Biochemist: The target is an immunity protein 35 domain-containing protein from Streptomyces, possibly just one domain of it: MLDRKEAQELAARYLDEQSRSWPSNDVRLILESCFIDGDRFIGPFNTIRFLDHDDEMERIAGNYPVCVDLKTGECGFITRAEADDFMDRGLF

The starting nanobody, numbered sequentially along its chain, is: QVQLVQSGGGLVQAGGSLRLSCAASVRLNFNYIMGWYRQAPGKQRELVADISYGGRTYYADSGKGRFTISRDNAKNTVYLQMNRLKPEDTAVYYCHASLSFMKDYGAWGQGTQVTVSS

In silico complex, binder last:
């Protein structure tokens, strides 16, 4: 299984690759908000301008966290249902 | 479910002051940004100010220099001190709390009318 550091690096790379086509593509993981749930790494993110430069107008919506399967290294984004579950469980 | 309960507001003469309060029903972790929006009749809801768990603030131009946002994390409460009020500040004010990383995930307060007479 991947450790947290390995999963975080995969998540960051995946986010960089996926975001290149986005209108607000200068994004990064929020390391303090990352966590492991079962066999998955969950990586919240937002724009660098919002996170590092206090640009509230650049805080994006609809950007479900990155997830990395710790057994396979597969990357994706969590679904709306998964986000709702994390909210209900207090993990967000 | 997070519920936001607002207090404050009302009718005040131009030049006066009001303090709005908004309390969350549960403890919000460090990921939550709390703030205030307002909506005048026939207009879109607009951001007034928000504040992070760590105290970082943002102010829209309309209230900058006149409004002060503050937050008491122990009480899960955000405050908006509004000074030198103008008739243009007349609106329904809504408290908002959302995840910093997912702006559309959060809750809204019930709204509080602020009316500034000339």

Structural biologist: Every structure and outcome here reflects a computer model's picture of the interface rather than a laboratory measurement.

Biochemist: What happens with N to L at position 31 in CDR1 and S to E at position 100 in CDR3?

Structural biologist: The pair is predicted to weaken binding, so the starting sequence remains our working design. Originally, binder N31 hydrogen-bonds to target S33, and binder S100 rests against target F50. Leucine's side chain cannot make that bond, but the mutant has no reliable placement, so the cause stays open.

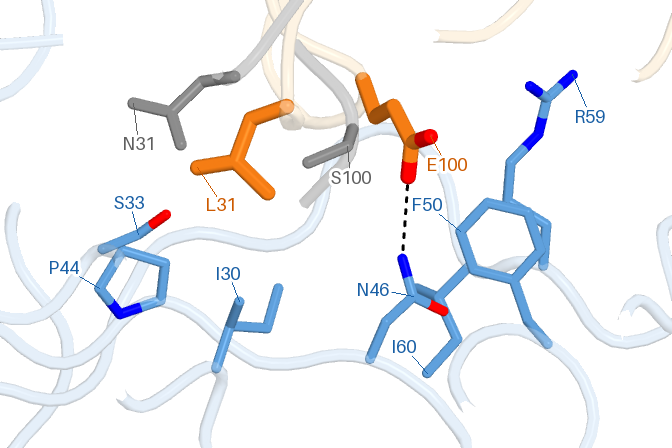
N to L at position 31 and S to E at position 100, with old side chains gray, new ones orange, and target residues, including S33 and F50, blue. Throughout, dashed lines are the polar contacts of just the one model drawn; the description keeps to bonds found in a majority of the models.

Biochemist: And Y to W at position 32, in CDR1?

Structural biologist: That is computed to be highly favorable and becomes the working design. Tyrosine only grazes target M87 and F92. Tryptophan packs against M87 and hydrogen-bonds to the F92 backbone, although binder L99 loses its contact with M87. The larger ring probably bridges a gap that tyrosine leaves open.

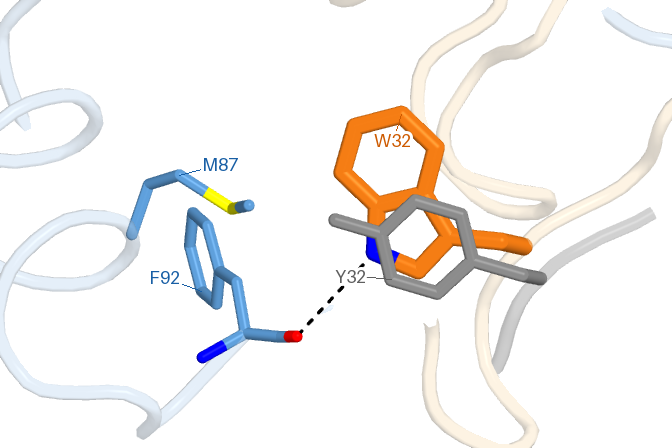
Y to W at position 32, beside target M87 and F92.

Biochemist: What about F to H at position 101, in CDR3?

Structural biologist: The calculation strongly disfavors it, and no dependable pose emerges. Binder F101 nestles among target I30, P44, P65 and F92, while its backbone hydrogen-bonds to N46 and N63. Smaller, more polar histidine presumably suits that hydrophobic pocket poorly.

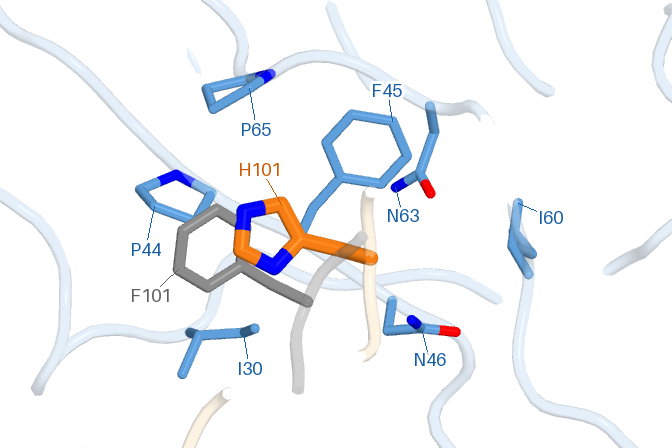
F to H at position 101, among target I30, P44 and P65.

Biochemist: Suppose we combine D to G at position 50, in CDR2, with F to L at position 101?

Structural biologist: We get a design expected to be a much weaker binder. Glycine removes an acid lying beside target E56, and leucine replaces the ring in the pocket. Leucine may fill it less well, but the pose is uncertain and the effects cannot be separated.

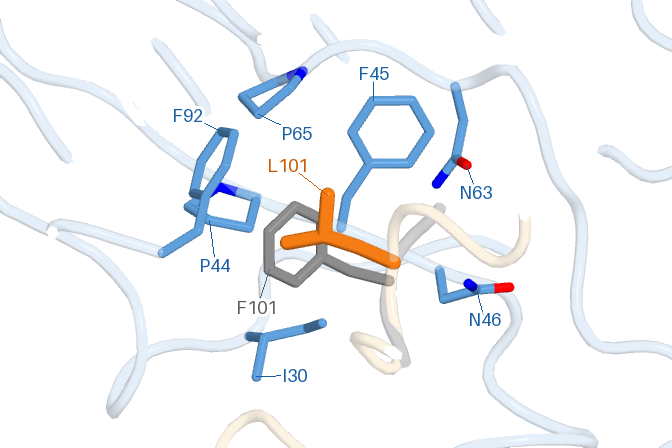
F to L at position 101, with target I30, P44, P65 and F92.

Biochemist: How do S to E at position 98 and K to Y at position 103 fare?

Structural biologist: They underperform badly in silico, with no trustworthy pose. In the working design's CDR3, S98 hydrogen-bonds to target R59. Binder K103 forms a salt bridge with target E56, lies against R59 and A61, and pairs backbones with I60. Tyrosine cannot supply that charge, which may contribute.

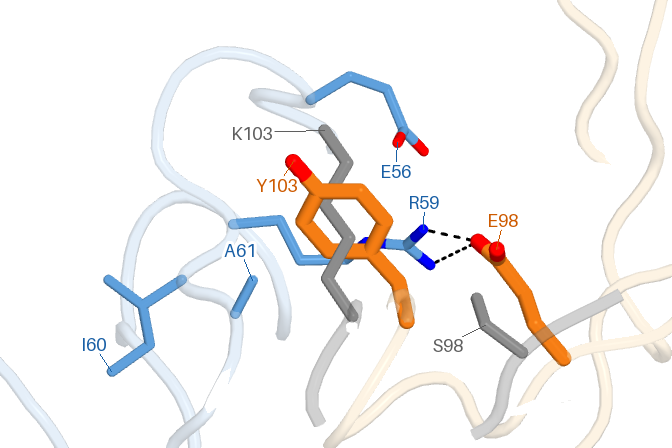
S to E at position 98 and K to Y at position 103, near target E56, R59, I60 and A61.

Biochemist: What about D to E at position 50 with R to M at position 56, both in CDR2?

Structural biologist: Together they are predicted to weaken binding sharply. Binder E50 gains a salt bridge to target R59 but still crowds the like-charged target E56. Methionine gives up the arginine's salt bridge to target D54, hardly reaching that residue, and binder Y58 loses target M57. The new charge pair apparently fails to compensate.

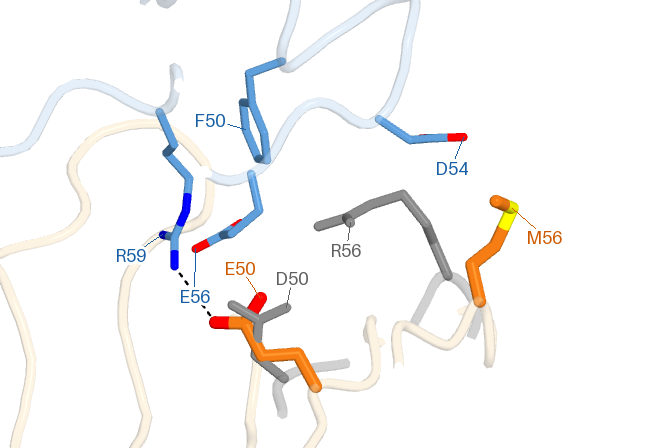
D to E at position 50 and R to M at position 56, with target D54, E56 and R59.

Biochemist: And N to Q at position 31 with R to Y at position 56?

Structural biologist: This design is computed to be very unfavorable. Binder Q31 keeps the hydrogen bond to target S33, adds one to the L91 backbone and touches F92. Binder Y56, however, finds no stable partner, and Y58 again loses target M57. Both designs replacing R56 suggest that its salt bridge matters, though neither isolates it.

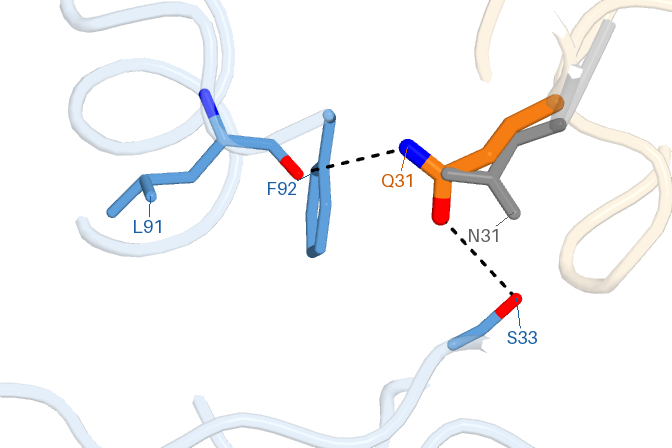
N to Q at position 31, beside target S33, L91 and F92.

Biochemist: In CDR3, what comes of K to I at position 103 and Y to L at position 105?

Structural biologist: The result is expected to be a far weaker binder. Isoleucine still touches target R59 and A61 but loses the E56 salt bridge and I60 backbone bond. Leucine retains target R80, A83 and M87 but lacks tyrosine's hydrogen bond to D84. Binder I33 also leaves target F50 and R59. Hydrophobic contact alone seems insufficient here.

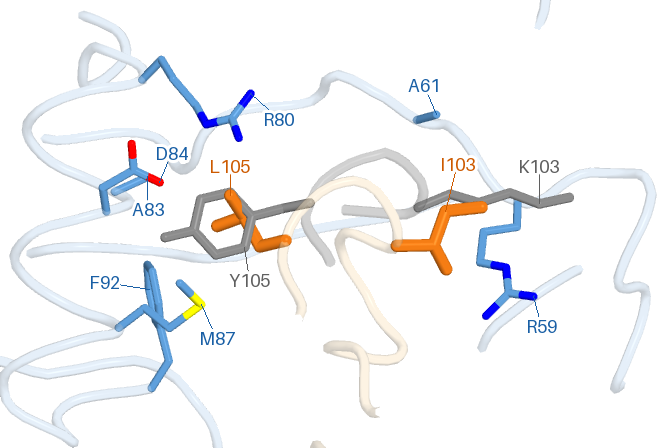
K to I at position 103 and Y to L at position 105, with target R59, A61, D84 and M87.

Biochemist: What about D to N at position 50 and S to G at position 100?

Structural biologist: The calculation favors this pair, and both enter the working design. Asparagine turns a like-charge encounter with target E56 into a hydrogen bond. Glycine, like serine in the preceding working design, merely brushes target N46, F50 and R59. Relieved repulsion is the likelier explanation, though the mutations come together.

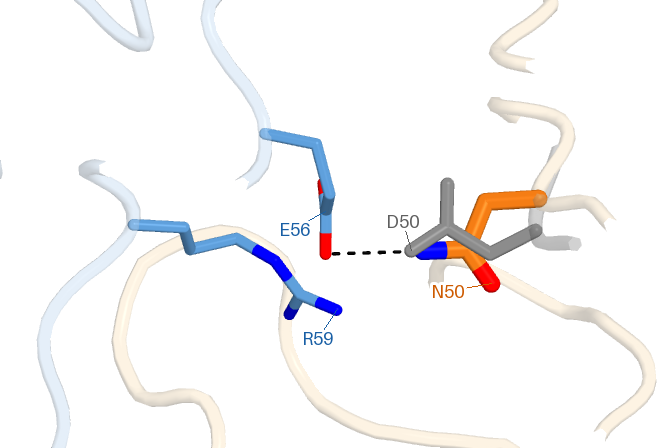
D to N at position 50, near target E56 and R59.

Biochemist: Then G to D at position 54, in CDR2, with G to R at position 100?

Structural biologist: That is predicted to strengthen binding, so both are carried forward. Where glycine offers little, binder R100 forms a salt bridge with target E32 and packs against target F50. A long, positive side chain plausibly suits this neighboring acid and ring. Binder position 54 has no lasting target contact either way, so its contribution is unclear.

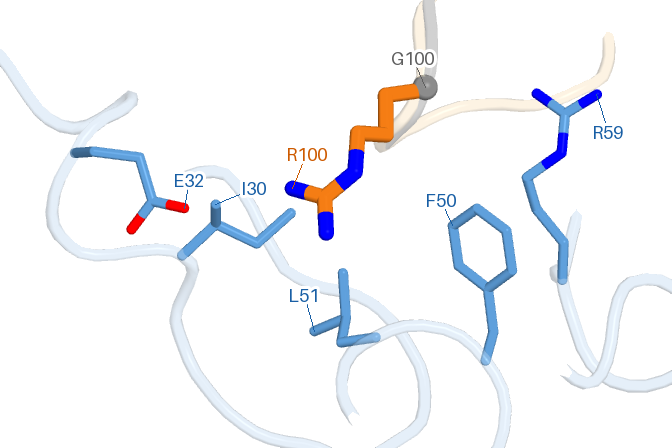
G to R at position 100, beside target E32 and F50.

Biochemist: How about L to W at position 99 and D to F at position 104?

Structural biologist: These CDR3 mutations underperform by a wide margin in silico, and the nanobody docks differently. Binder L99 normally touches target F92 and bonds to R59 through its backbone, while D104 touches target A61 and bonds to the G62 backbone. Now W99 lies against target R59 and A61, and F104 against E32. The original arrangement may not accommodate the added bulk.

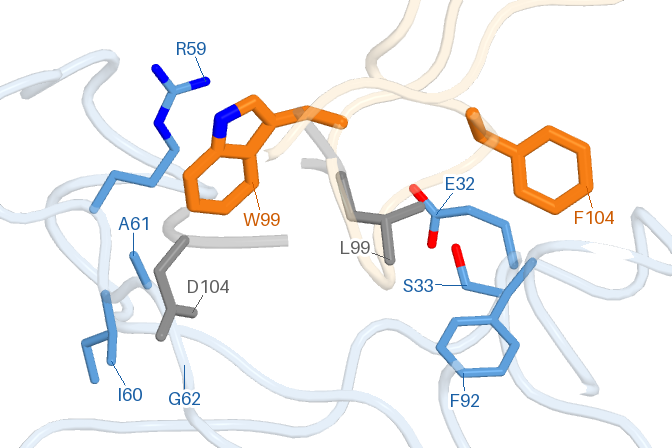
L to W at position 99 and D to F at position 104, with target E32, R59, A61 and F92.

Biochemist: And R to L at position 100 with D to M at position 104?

Structural biologist: That combination is heavily disfavored by the calculation. Leucine touches target I30 and makes a backbone bond to N46, but forfeits the E32 salt bridge and F50 contact. Methionine lies against target A61 and G62, bonding backbone to backbone with A61 in place of the G62 hydrogen bond. Binder K103 loses its I60 bond too. The added packing seems a poor substitute.

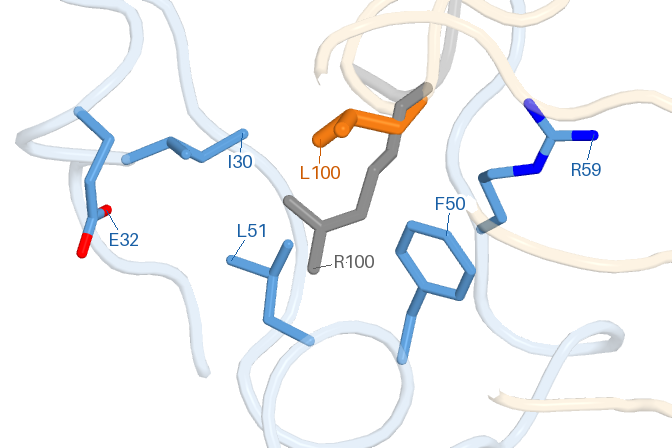
R to L at position 100, with target I30, E32 and F50.

Biochemist: What do S to Y at position 98 and F to W at position 101 do?

Structural biologist: They are predicted to weaken binding greatly. Tryptophan preserves phenylalanine's pocket contacts, but tyrosine drops serine's hydrogen bond to target R59. Binder I33 and L99 also lose R59, and K103 sits near its like charge. That points toward disruption around R59, without clearing tryptophan.

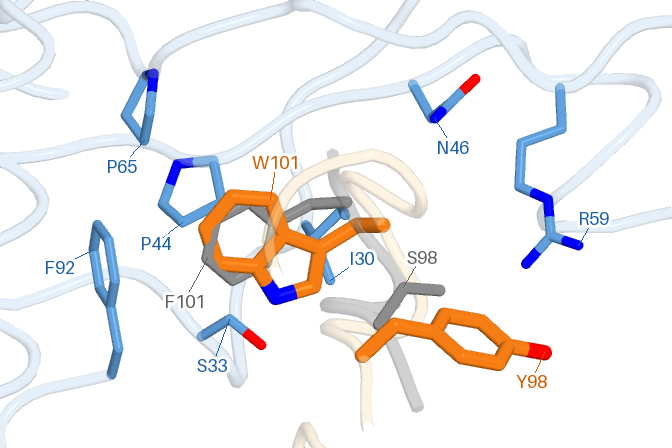
S to Y at position 98 and F to W at position 101, with target P44, R59, P65 and F92.

Biochemist: What about K to P at position 103?

Structural biologist: It is computed to be unfavorable. Proline packs against target R59, I60 and A61, but has neither a charge for E56 nor a backbone NH to donate. The salt bridge and I60 hydrogen bond disappear, as does binder S98's bond to target R59. Those losses probably outweigh the packing gained elsewhere.

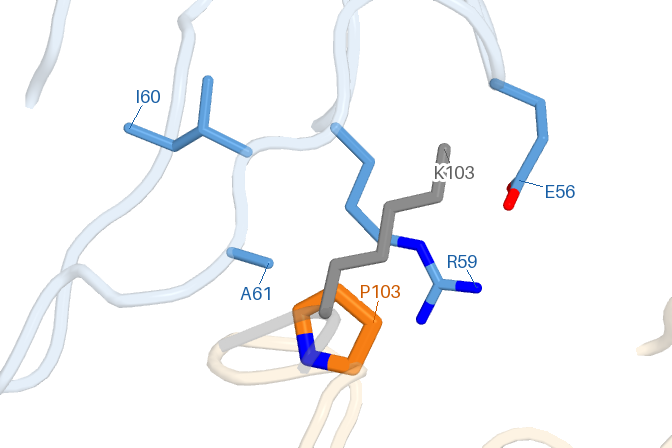
K to P at position 103, beside target E56, R59, I60 and A61.

Biochemist: And S to R at position 98 with F to W at position 101?

Structural biologist: This is expected to be a much weaker binder, with an altered pose. Arginine loses the bond to target R59 and only skims F92. Tryptophan keeps target P44, P65 and F92 but trades I30 and the backbone bonds for A83 and F86. A long, positive side chain may be unwelcome beside R59, though both mutations could contribute.

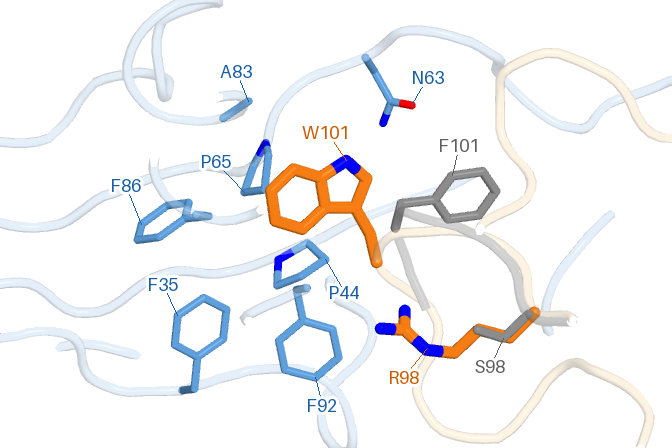
S to R at position 98 and F to W at position 101, with target P44, P65, A83 and F86 and the old binder overlaid on the new pose.

Biochemist: How does F to N at position 30, in CDR1, do with F to M at position 101?

Structural biologist: In silico, the pair underperforms severely. Binder F30 rests on target E32 and S33, whereas asparagine makes no persistent contact. Methionine keeps target P65 and F92 but shifts toward G62, Y64 and M87, losing I30, P44 and the backbone bonds. A flexible chain may anchor the loop less well than phenylalanine.

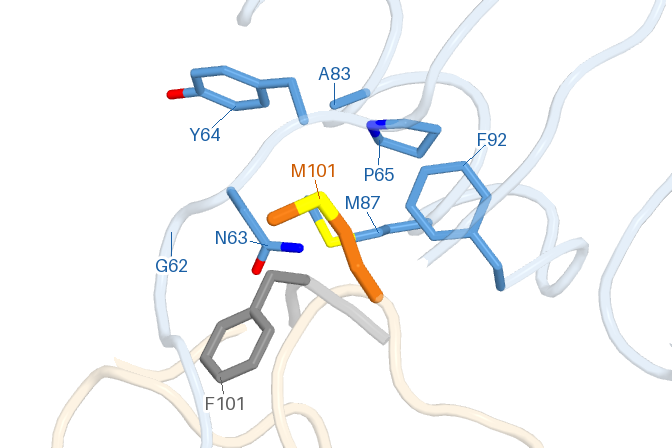
F to M at position 101, with target G62, Y64, P65 and M87 and the old binder overlaid on the new pose.

Biochemist: What about F to K at position 30 and Y to L at position 105?

Structural biologist: The calculation disfavors them. Lysine makes no stable contact, despite the acidic target E32 that phenylalanine touches. Leucine keeps target R80 and M87 but loses A83 and D84, and binder K103 loses its salt bridge. Either ring could matter.

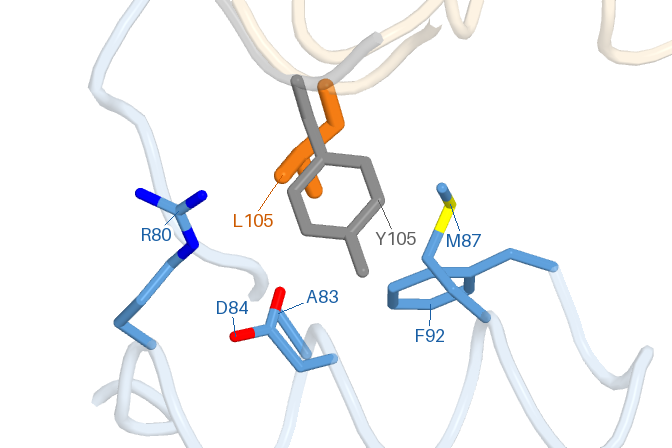
Y to L at position 105, beside target R80, A83, D84 and M87.

Biochemist: And N to I at position 29, in CDR1?

Structural biologist: That alone is predicted to weaken binding substantially. Asparagine hydrogen-bonds to the backbone of target F92, which isoleucine's side chain cannot do, and I29 finds no steady partner. Binder L47 gains contact with target E56, but the lost polar bond appears to count for more.

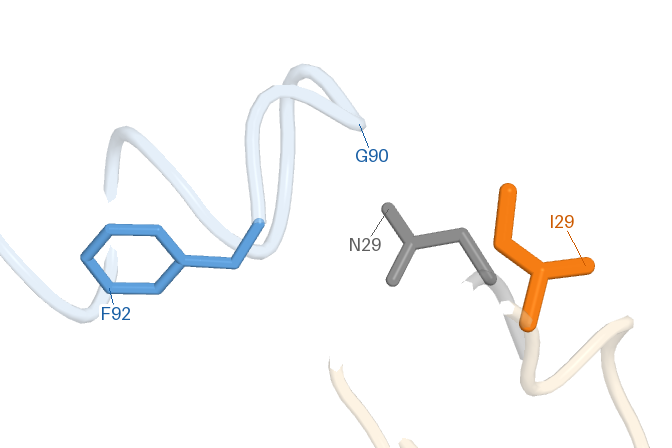
N to I at position 29, near target G90 and F92.

Biochemist: What happens with I to W at position 33, in CDR1, and M to Q at position 102, in CDR3?

Structural biologist: They are computed to be strongly unfavorable, and the pose changes. Binder I33 packs against target F50 and R59, whereas tryptophan sits by D84 and M87 and bonds to D88. Position 102 moves from target N63 and Y64 to I30 and F50. Added bulk or polarity could drive the rearrangement, but the contacts cannot say which.

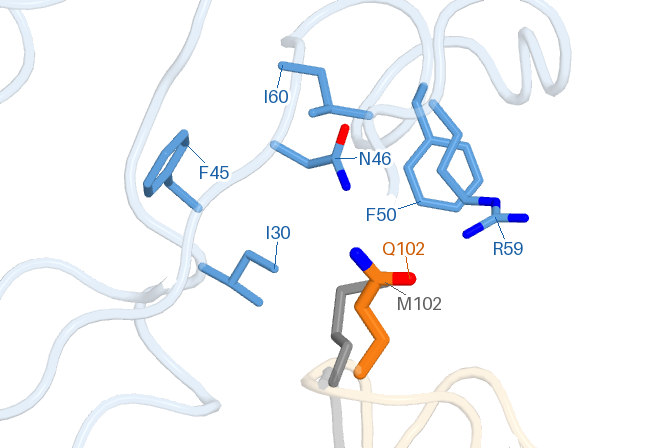
M to Q at position 102, with target I30 and F50 and the old binder overlaid on the new pose.

Biochemist: Which design comes out best overall?

Structural biologist: It carries W32, N50, D54 and R100, has a confidently modelled interface, and is expected to be a far stronger binder than the start: QVQLVQSGGGLVQAGGSLRLSCAASVRLNFNWIMGWYRQAPGKQRELVANISYDGRTYYADSGKGRFTISRDNAKNTVYLQMNRLKPEDTAVYYCHASLRFMKDYGAWGQGTQVTVSS

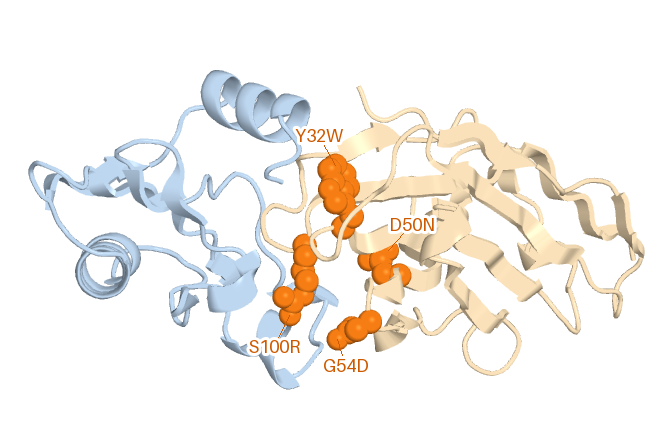
The final complex, with the target pale blue, the binder pale orange, and side chains differing from the start as orange spheres.

Biochemist: So what does this target want from a binder?

Structural biologist: The predictions favor a CDR3 anchored by F101 in the pocket of target I30, P44, P65 and F92, with L99 and M102 packing nearby. In CDR1, they favor W32 against target M87 and N29 bonding to the F92 backbone. These and F101 have support from single mutations, as does K103.

The target's acids appear to want complementary partners: binder R100 for target E32, K103 and neutral N50 for target E56, R56 for target D54, and Y105 for target D84. The favored designs also keep small S98 and compact I33 by target R59, D104 by target G62, and F30 and N31 by target S33.

The calculations argue against replacing F101, keeping an acid at position 50, adding bulk around target R59, or exchanging salt bridges and hydrogen bonds for hydrophobic contact alone, though much of that evidence comes from paired mutations.